The target was a bL12 family ribosomal protein from Candidatus Hodgkinia cicadicola, possibly a single domain of it: MIIGLRVTELMELIKLLELTWNTDTKVQTDQNHHVDLVNNKRYNVRLISIGKNKINVIKEIKNLLNIGLKESKDFIEVLPKMIKEQIERHEADTIKKKFELLDATIEIL

The starting design was an 86-residue minibinder: SKRELKAIKKYFKAFLRNYIRFQRKQGEDTQELEDYVYLLDDDTFDDIQNILNMVDSVLDEIPPEDTTYKAILKALKRYAKALAAA

Predicted structure:
């Protein structure tokens, strides 16, 4: 029997997921139920511009690509550029929200 | 002004170099702090708001127990904000 996660811990994790979803997905879940009927499309994410908050976009690139801070600065000097490829829609949307909070522009392809 | 911006960058670099020295004595990895010094030398960060954003980024990375270093950097931030408002 696998003992890495107790039932109570699993229930707590589910509760946390439901709480985070209720603020964003309450309406969208009802409208997007047909997603299961659509193909399992993969998406690419392209960073178009960084906006005025340069250091925080650089830090987000560092964390996303798991590279150094200097390398991340060099990365954003050559935009537009692909930052993730062949990912699921919810991951792409999460990335887009993070960067748009920093006043950056993201394109999902 | 340009002179005041230059002074803020000078003080911030001096802080970073001092904190790097402290962290090396503690056996900590200092590469990211060194990268901040590199970024400060770049013309991309020659405006006060980007410098303030960088100060905030470094503040967030200083552990809460390093209270003296957090206090010094917070003082630098207050100084830089006052100059930005003038």
């Amino acid at each position: 029997m696998i003992i890495g996660l107790r039932v109570t811990e699993l229930m707590e994790l589910i509760k946390l997921l439901e709480l985070t979803w209720n603020t964003d997905t309450k309406v969208q879940t009802d409208q997007n139920h047909h997603v299961d009927l659509v193909n399992n499309k993969r998406y690419n994410v392209r960073l178009i511009s960084i906006g005025k908050n340069k250091i925080n976009v650089i830090k987000e690139i560092k964390n996303l690509l798991n590279i150094g801070l200097k390398e991340s600065k060099d990365f954003i000097e050559v935009l537009p550029k692909m930052i993730k490829e062949q990912i699921e829609r919810h991951e792409a949307d999460t990335i887009k929200k993070k960067f748009e909070l920093l006043d950056a522009t993201i394109e999902i392809l | 002004s340009k002179r005041e911006l230059k002074a803020i960058k000078k003080y911030f670099k001096a802080f970073l170099r001092n904190y790097i020295r402290f962290q090396r004595k503690q056996g900590e990895d200092t590469q990211e702090l060194e990268d901040y010094v590199y970024l400060l030398d770049d013309d991309t960060f020659d405006d006060i708001q980007n410098i303030l954003n960088m100060v905030d980024s470094v503040l967030d990375e200083i552990p809460p127990e390093d209270t003296t270093y957090k206090a010094i950097l917070k003082a630098l931030k207050r100084y830089a904000k006052a100059l930005a408002a003038a």

The site combined hydrophobic target residues I55, I58 and L69 with several lysines, including K54, K59, K70 and K73. The binder faced it with helix 2, helix 3 and the loop between them. All structures and effects on binding described here were computed, not measured. Each candidate was made from, and compared with, the best design so far, called the working design.

## Candidate 1: N50->K/S57->D/E61->M

In binder helix 3, N50 rested on target K54, S57 grazed target K59, and E61 formed a salt bridge with that same K59. Replacing all three was predicted to be strongly deleterious, and no reliable complex emerged. Adding a positive charge near a lysine and removing a salt bridge could both have hurt, but their effects were not separated.

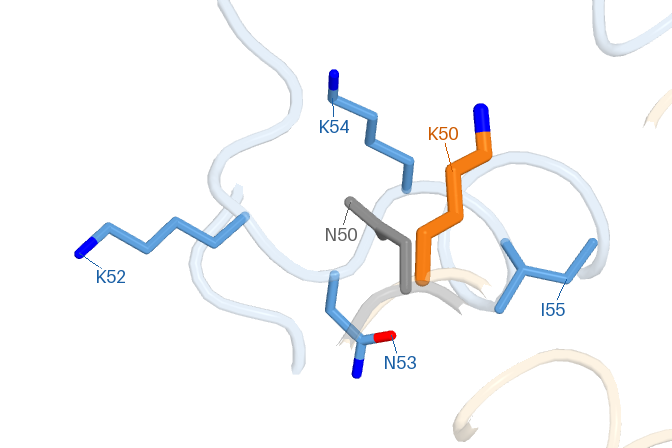
N50->K is overlaid on the earlier pose, with the old side chain gray, the new one orange and target K52, N53, K54 and I55 blue. Dashes in these pictures mark polar contacts in a single prediction; the text counts only contacts that most of the models share.

## Candidate 2: N50->M

Binder N50, the neighbor of target K54, was next changed on its own, to methionine. This was predicted to be strongly deleterious. The binder could not be placed with confidence, suggesting that the position needed a short, polar amide and had little use for a long, nonpolar chain.

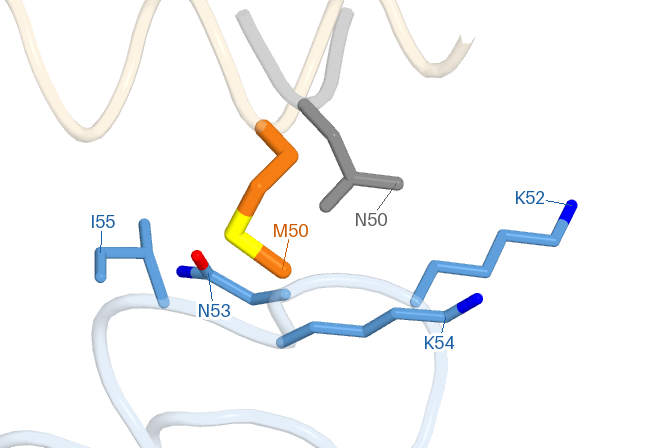
N50->M is overlaid on the earlier pose beside target K52, N53, K54 and I55.

## Candidate 3: D35->N/Y36->S/F45->L

Binder D35 hydrogen-bonded to the backbone of target K70, Y36 lay against target I55 and L69, and F45 in the loop covered target K54, I55 and I58. The combined replacement was predicted to be highly deleterious, leaving no dependable pose. Losing two aromatic rings may have uncovered the hydrophobic patch, although no single change could be blamed.

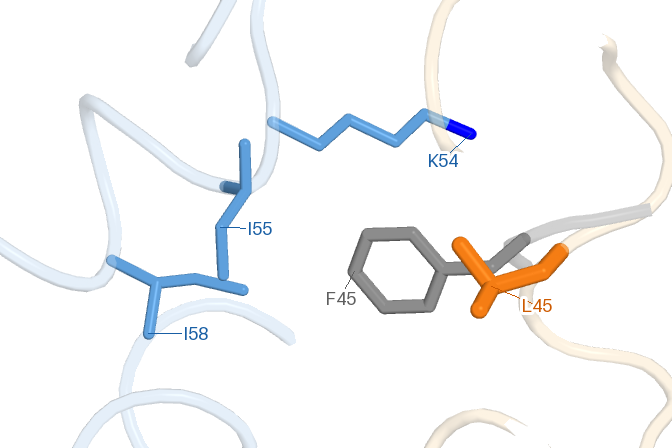
F45->L is superimposed on the earlier pose with target K54, I55 and I58.

## Candidate 4: F45->Y/N53->Q/T68->R

Binder F45 touched target K54, I55 and I58, binder N53 in helix 3 hydrogen-bonded to target N53, and T68 in helix 4 had no regular partner. Together, the replacements were predicted to be beneficial, and this candidate became the working design.

Y45 kept the ring's contacts and added target K73. The longer Q53 retained the bond to target N53 and also reached the backbone of target I55 and N56, while R68 made no consistent contact. Elsewhere, binder E32 gained a salt bridge with target K62. The extra reach at positions 45 and 53 was a plausible cause, but neither change was isolated here.

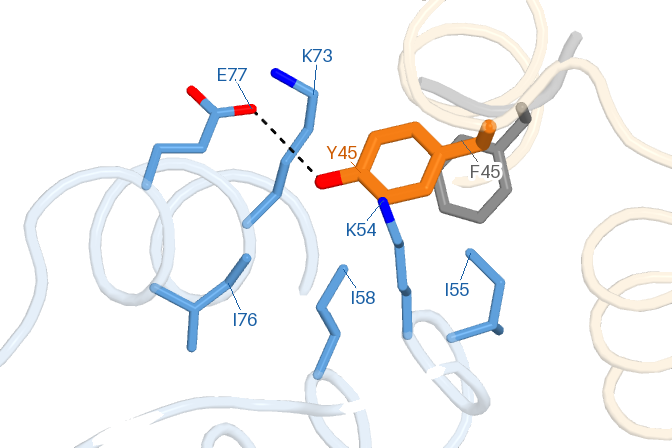
F45->Y is shown with target K54, I55, I58, K73, I76 and E77.

## Candidate 5: Y45->E

Glutamate replaced the binder's loop tyrosine, which spanned target K54, I55, I58 and K73. The change was predicted to be deleterious. E45 formed a salt bridge with target K54 but gave up the ring's packing, and one ion pair apparently could not make up for that broad contact.

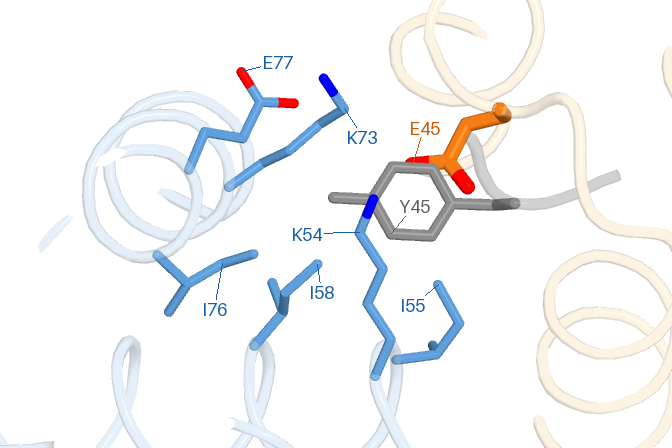
Y45->E is shown among target K54, I55, I58, K73, I76 and E77.

## Candidate 6: S57->G

In the working design, S57 of helix 3 touched and hydrogen-bonded to target K59. Removing its side chain was predicted to be beneficial, and glycine was carried forward. G57 only brushed K59, while binder L39 gained contact with target I55. Although glycine usually destabilizes helices, its small size may have let the binder settle more closely.

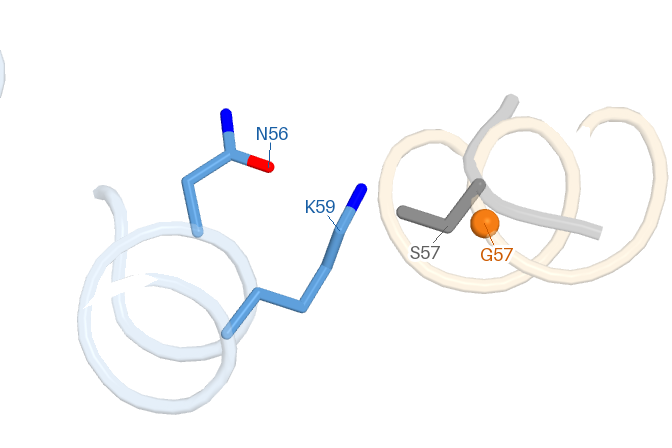
S57->G appears beside target N56 and K59.

## Candidate 7: D35->Q

D35 in binder helix 2 lay against target L69 and K70 and bonded to the K70 backbone, close to the like charge of target E71. Glutamine was predicted to be strongly deleterious. Q35 touched both L69 and K70 but bonded to the L69 backbone instead, and binder L39 lost target I55. A short carboxylate's fit to the backbone probably mattered more than relief of charge repulsion.

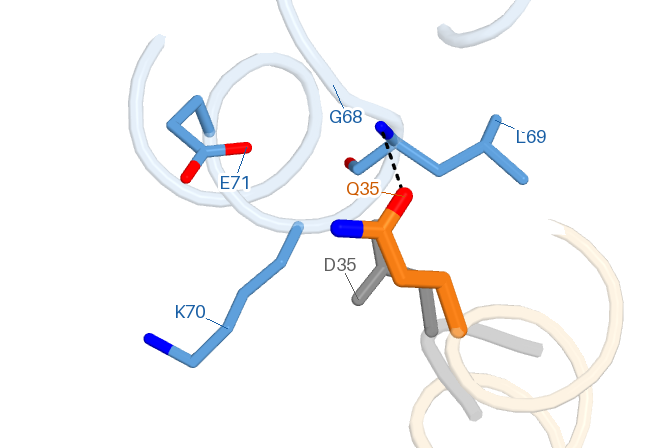
D35->Q is shown with target G68, L69, K70 and E71.

## Candidate 8: E32->A

Binder E32, also in helix 2, formed a salt bridge with target K62. Shortening it to alanine was predicted to be deleterious. A32 had no lasting contact, and binder L39 again parted from target I55. The ion pair likely helped hold this part of the helix in position.

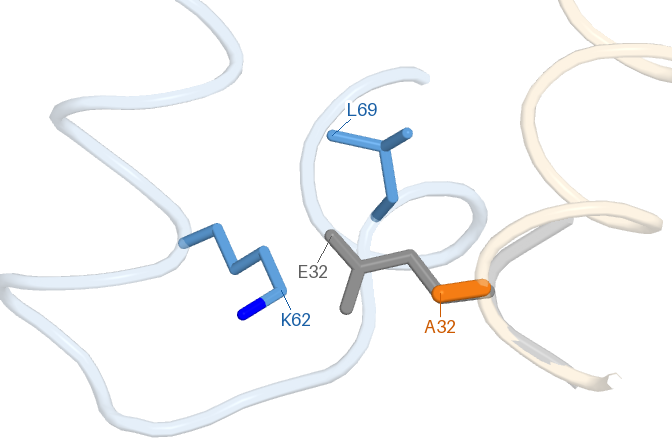
E32->A appears with target K62 and L69.

## Candidate 9: Q31->R

Q31 in binder helix 2 had no consistent contact with the target. Arginine there was predicted to be neutral, and the working design was unchanged. R31 found no partner either, which probably explained why the added charge was tolerated.

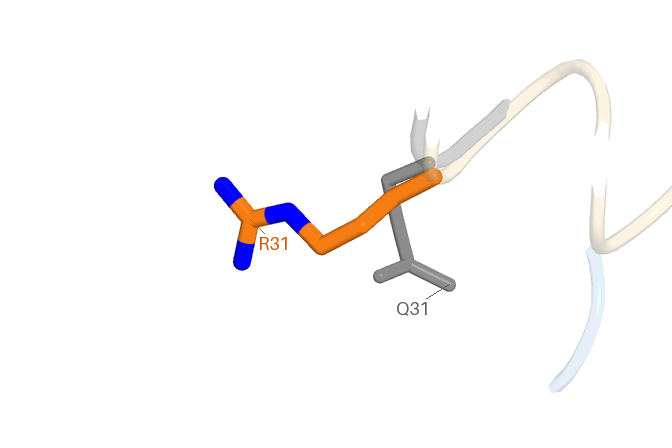
Q31->R is shown with no target residue near enough to draw.

## Candidate 10: Q49->I

Q49 in binder helix 3 likewise lacked a regular target partner. Isoleucine was predicted to be beneficial and entered the working design. I49 made only glancing contact with target K52 and N53, too little to explain the gain clearly.

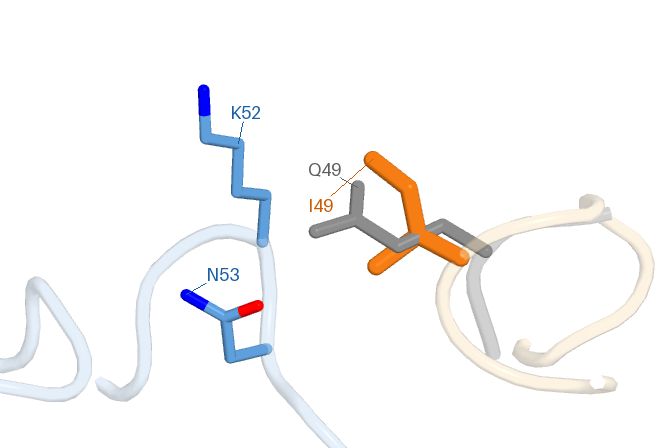
Q49->I is shown beside target K52 and N53.

## Candidate 11: Q53->E

Binder Q53 lay against target N53, I55 and N56, hydrogen-bonding to N53 and the N56 backbone. Exchanging its amide for a carboxylate was predicted to be highly deleterious. E53 bonded to target N56 and K59 but lost target N53, while binder N50 lost contacts with target K52 and K54. Glutamate's side chain cannot donate a hydrogen bond, which may have upset this polar network despite new bonds elsewhere.

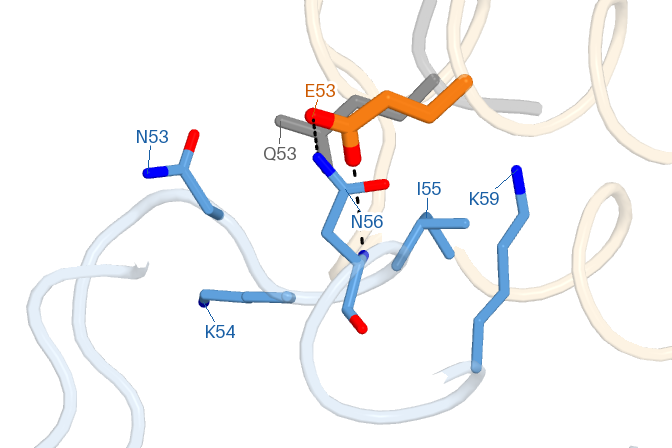
Q53->E is shown with target N53, K54, I55, N56 and K59.

## Candidate 12: Y36->R

Y36 in binder helix 2 leaned on target L69. Arginine in its place was predicted to be strongly deleterious, and no trustworthy pose was obtained. A flexible cation was probably a poor substitute for a ring beside a leucine on a lysine-rich surface.

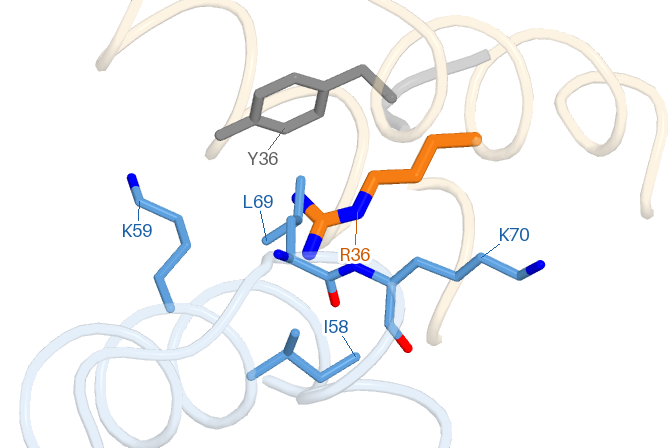
Y36->R is overlaid on the earlier pose with target I58, K59, L69 and K70.

## Candidate 13: D42->V

D42 in the binder loop formed a salt bridge with target K73, near the acidic target E77. The change to valine was predicted to be severely deleterious. The binder shifted, V42 met target I55, and binder E32 and D35 lost their bonds to target K62 and K70, respectively. The aspartate therefore seemed to help align the wider interface.

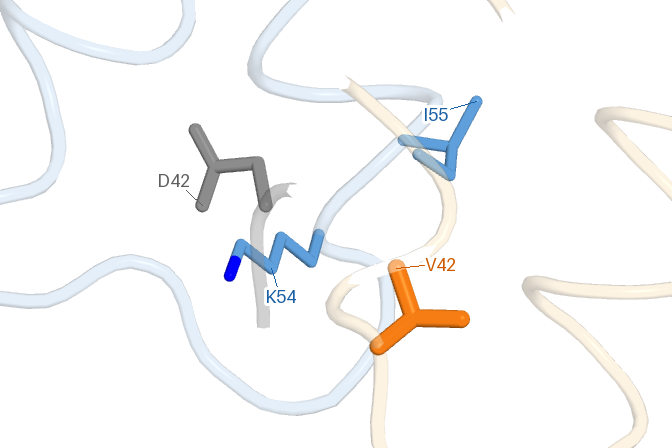
D42->V is shown near target K54 and I55, with the old binder overlaid on the new pose.

## Candidate 14: D46->S

D46, in the same binder loop, made no persistent target contact. Serine was predicted to be beneficial and was retained in the working design. S46 had no regular partner either, but neighboring Y45 gained packing against target I76 and a hydrogen bond to target E77, and binder E32 reached target L69. The effect was probably indirect, perhaps through an adjustment of the loop.

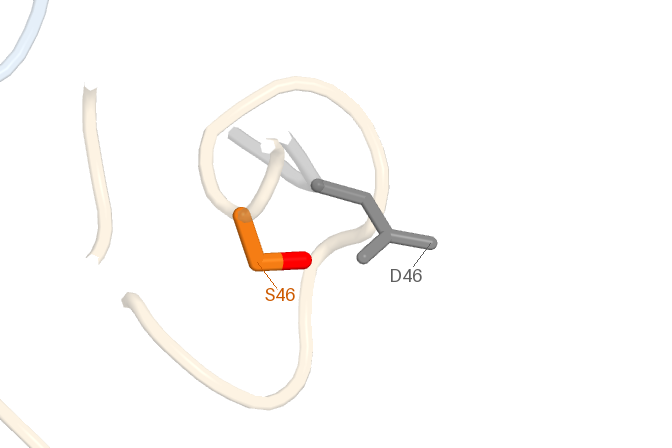
D46->S is shown with no target residue within drawing distance.

## Candidate 15: L39->N

L39 in binder helix 2 sat against target I55 and K73. Asparagine was predicted to be strongly deleterious, and the binder's placement became uncertain. Though similar in size to leucine, a polar amide likely could not match the nonpolar surface of the isoleucine and the lysine's hydrocarbon stem.

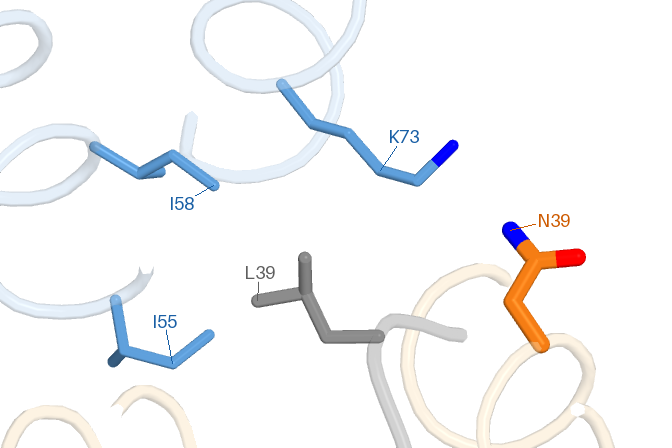
L39->N is superimposed on the earlier pose with target I55, I58 and K73.

## Candidate 16: Y45->F

Binder Y45 now contacted target K54, I58, K73, I76 and E77, with a hydrogen bond to E77. Restoring phenylalanine was predicted to be highly deleterious, with no reliable complex. Only the hydroxyl had been removed, pointing to its bond with E77. Because phenylalanine had supported a pose in the starting design, this dependence may have arisen with the intervening replacements.

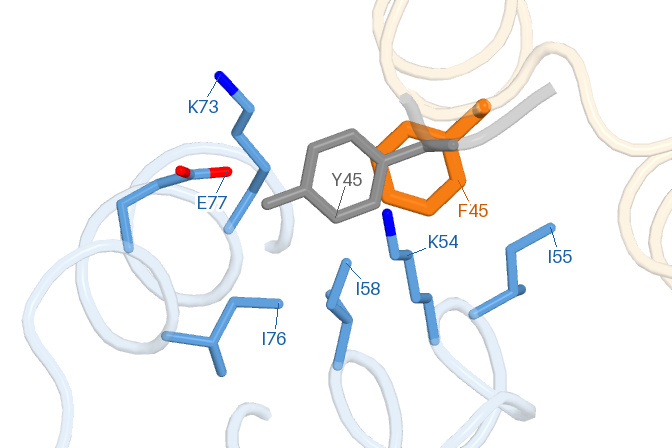
Y45->F is shown with target K54, I55, I58, K73, I76 and E77.

## Candidate 17: Y38->W

Y38 in binder helix 2 rested on target K70 and K73. Enlarging it to tryptophan was predicted to be strongly deleterious. W38 still touched both lysines, but the binder moved, separating its D35 from target K70 and its E32 from target L69. The larger ring apparently fitted only at its neighbors' expense.

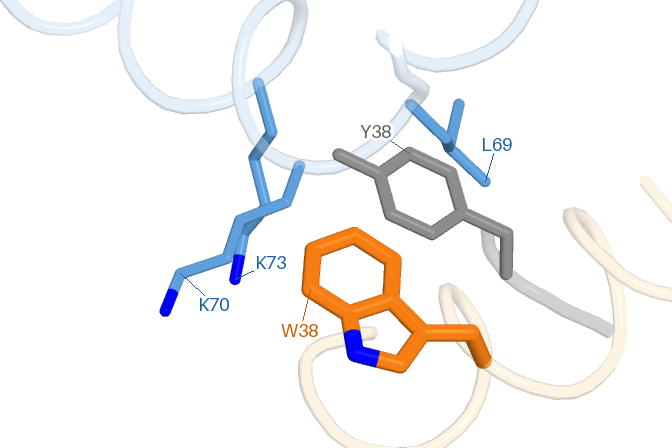
Y38->W is shown with target L69, K70 and K73, with the old binder overlaid on the new pose.

## Candidate 18: D42->Q

Glutamine replaced binder D42, the loop's salt-bridge partner for target K73. The effect was predicted to be severely deleterious. Q42 held no stable contact, and binder E32 lost target L69. Taken with the valine result, this suggested that the position needed a negative charge and that polarity alone was insufficient.

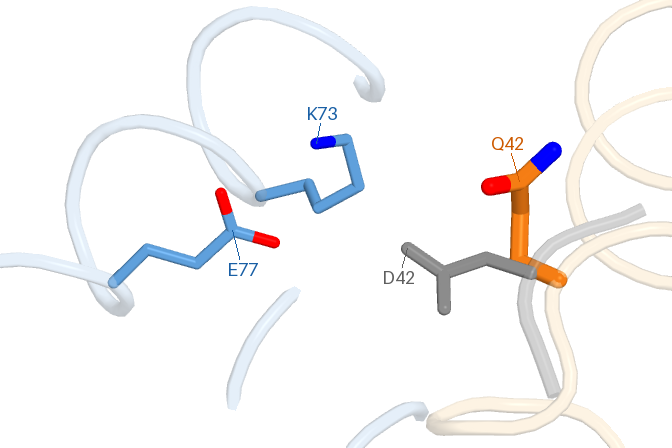
D42->Q appears beside target K73 and E77.

## The resulting design

Candidate 14 was the best overall, carrying F45->Y/D46->S/Q49->I/N53->Q/S57->G/T68->R. Together these replacements were predicted to be strongly beneficial relative to the start, and the interface was modelled with confidence.

Its sequence was: SKRELKAIKKYFKAFLRNYIRFQRKQGEDTQELEDYVYLLDDDTYSDIINILQMVDGVLDEIPPEDTRYKAILKALKRYAKALAAA

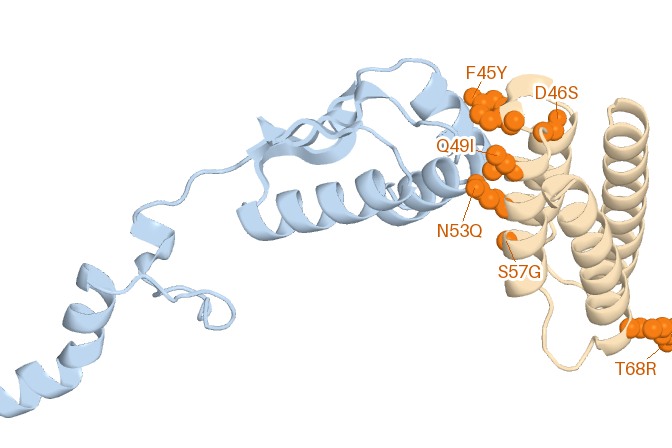
The final complex shows the target in pale blue and the binder in pale orange, with side chains that differ from the start as orange spheres.

## What the target favored

The predictions favored a binder that covered the target's hydrophobic patch, with an aromatic Y36 on target L69, an aliphatic L39 on target I55, and Y45 spanning target I58 and I76 while hydrogen-bonding to E77. Around this center they favored precisely placed acids: binder E32 for target K62, D42 for target K73, and a short D35 for the backbone of target L69 and K70. Neutral amides at binder positions 50 and 53 suited the target stretch from K52 to N56, and tyrosine at 38 suited target K70 and K73. At the margins, serine at 46, isoleucine at 49 and glycine at 57 were preferred, for less certain reasons.

The predictions argued against neutralizing those three acids, putting a charge at binder position 36, 45 or 53, lengthening 50, making 39 polar, enlarging the ring at 38, or removing the hydroxyl at 45.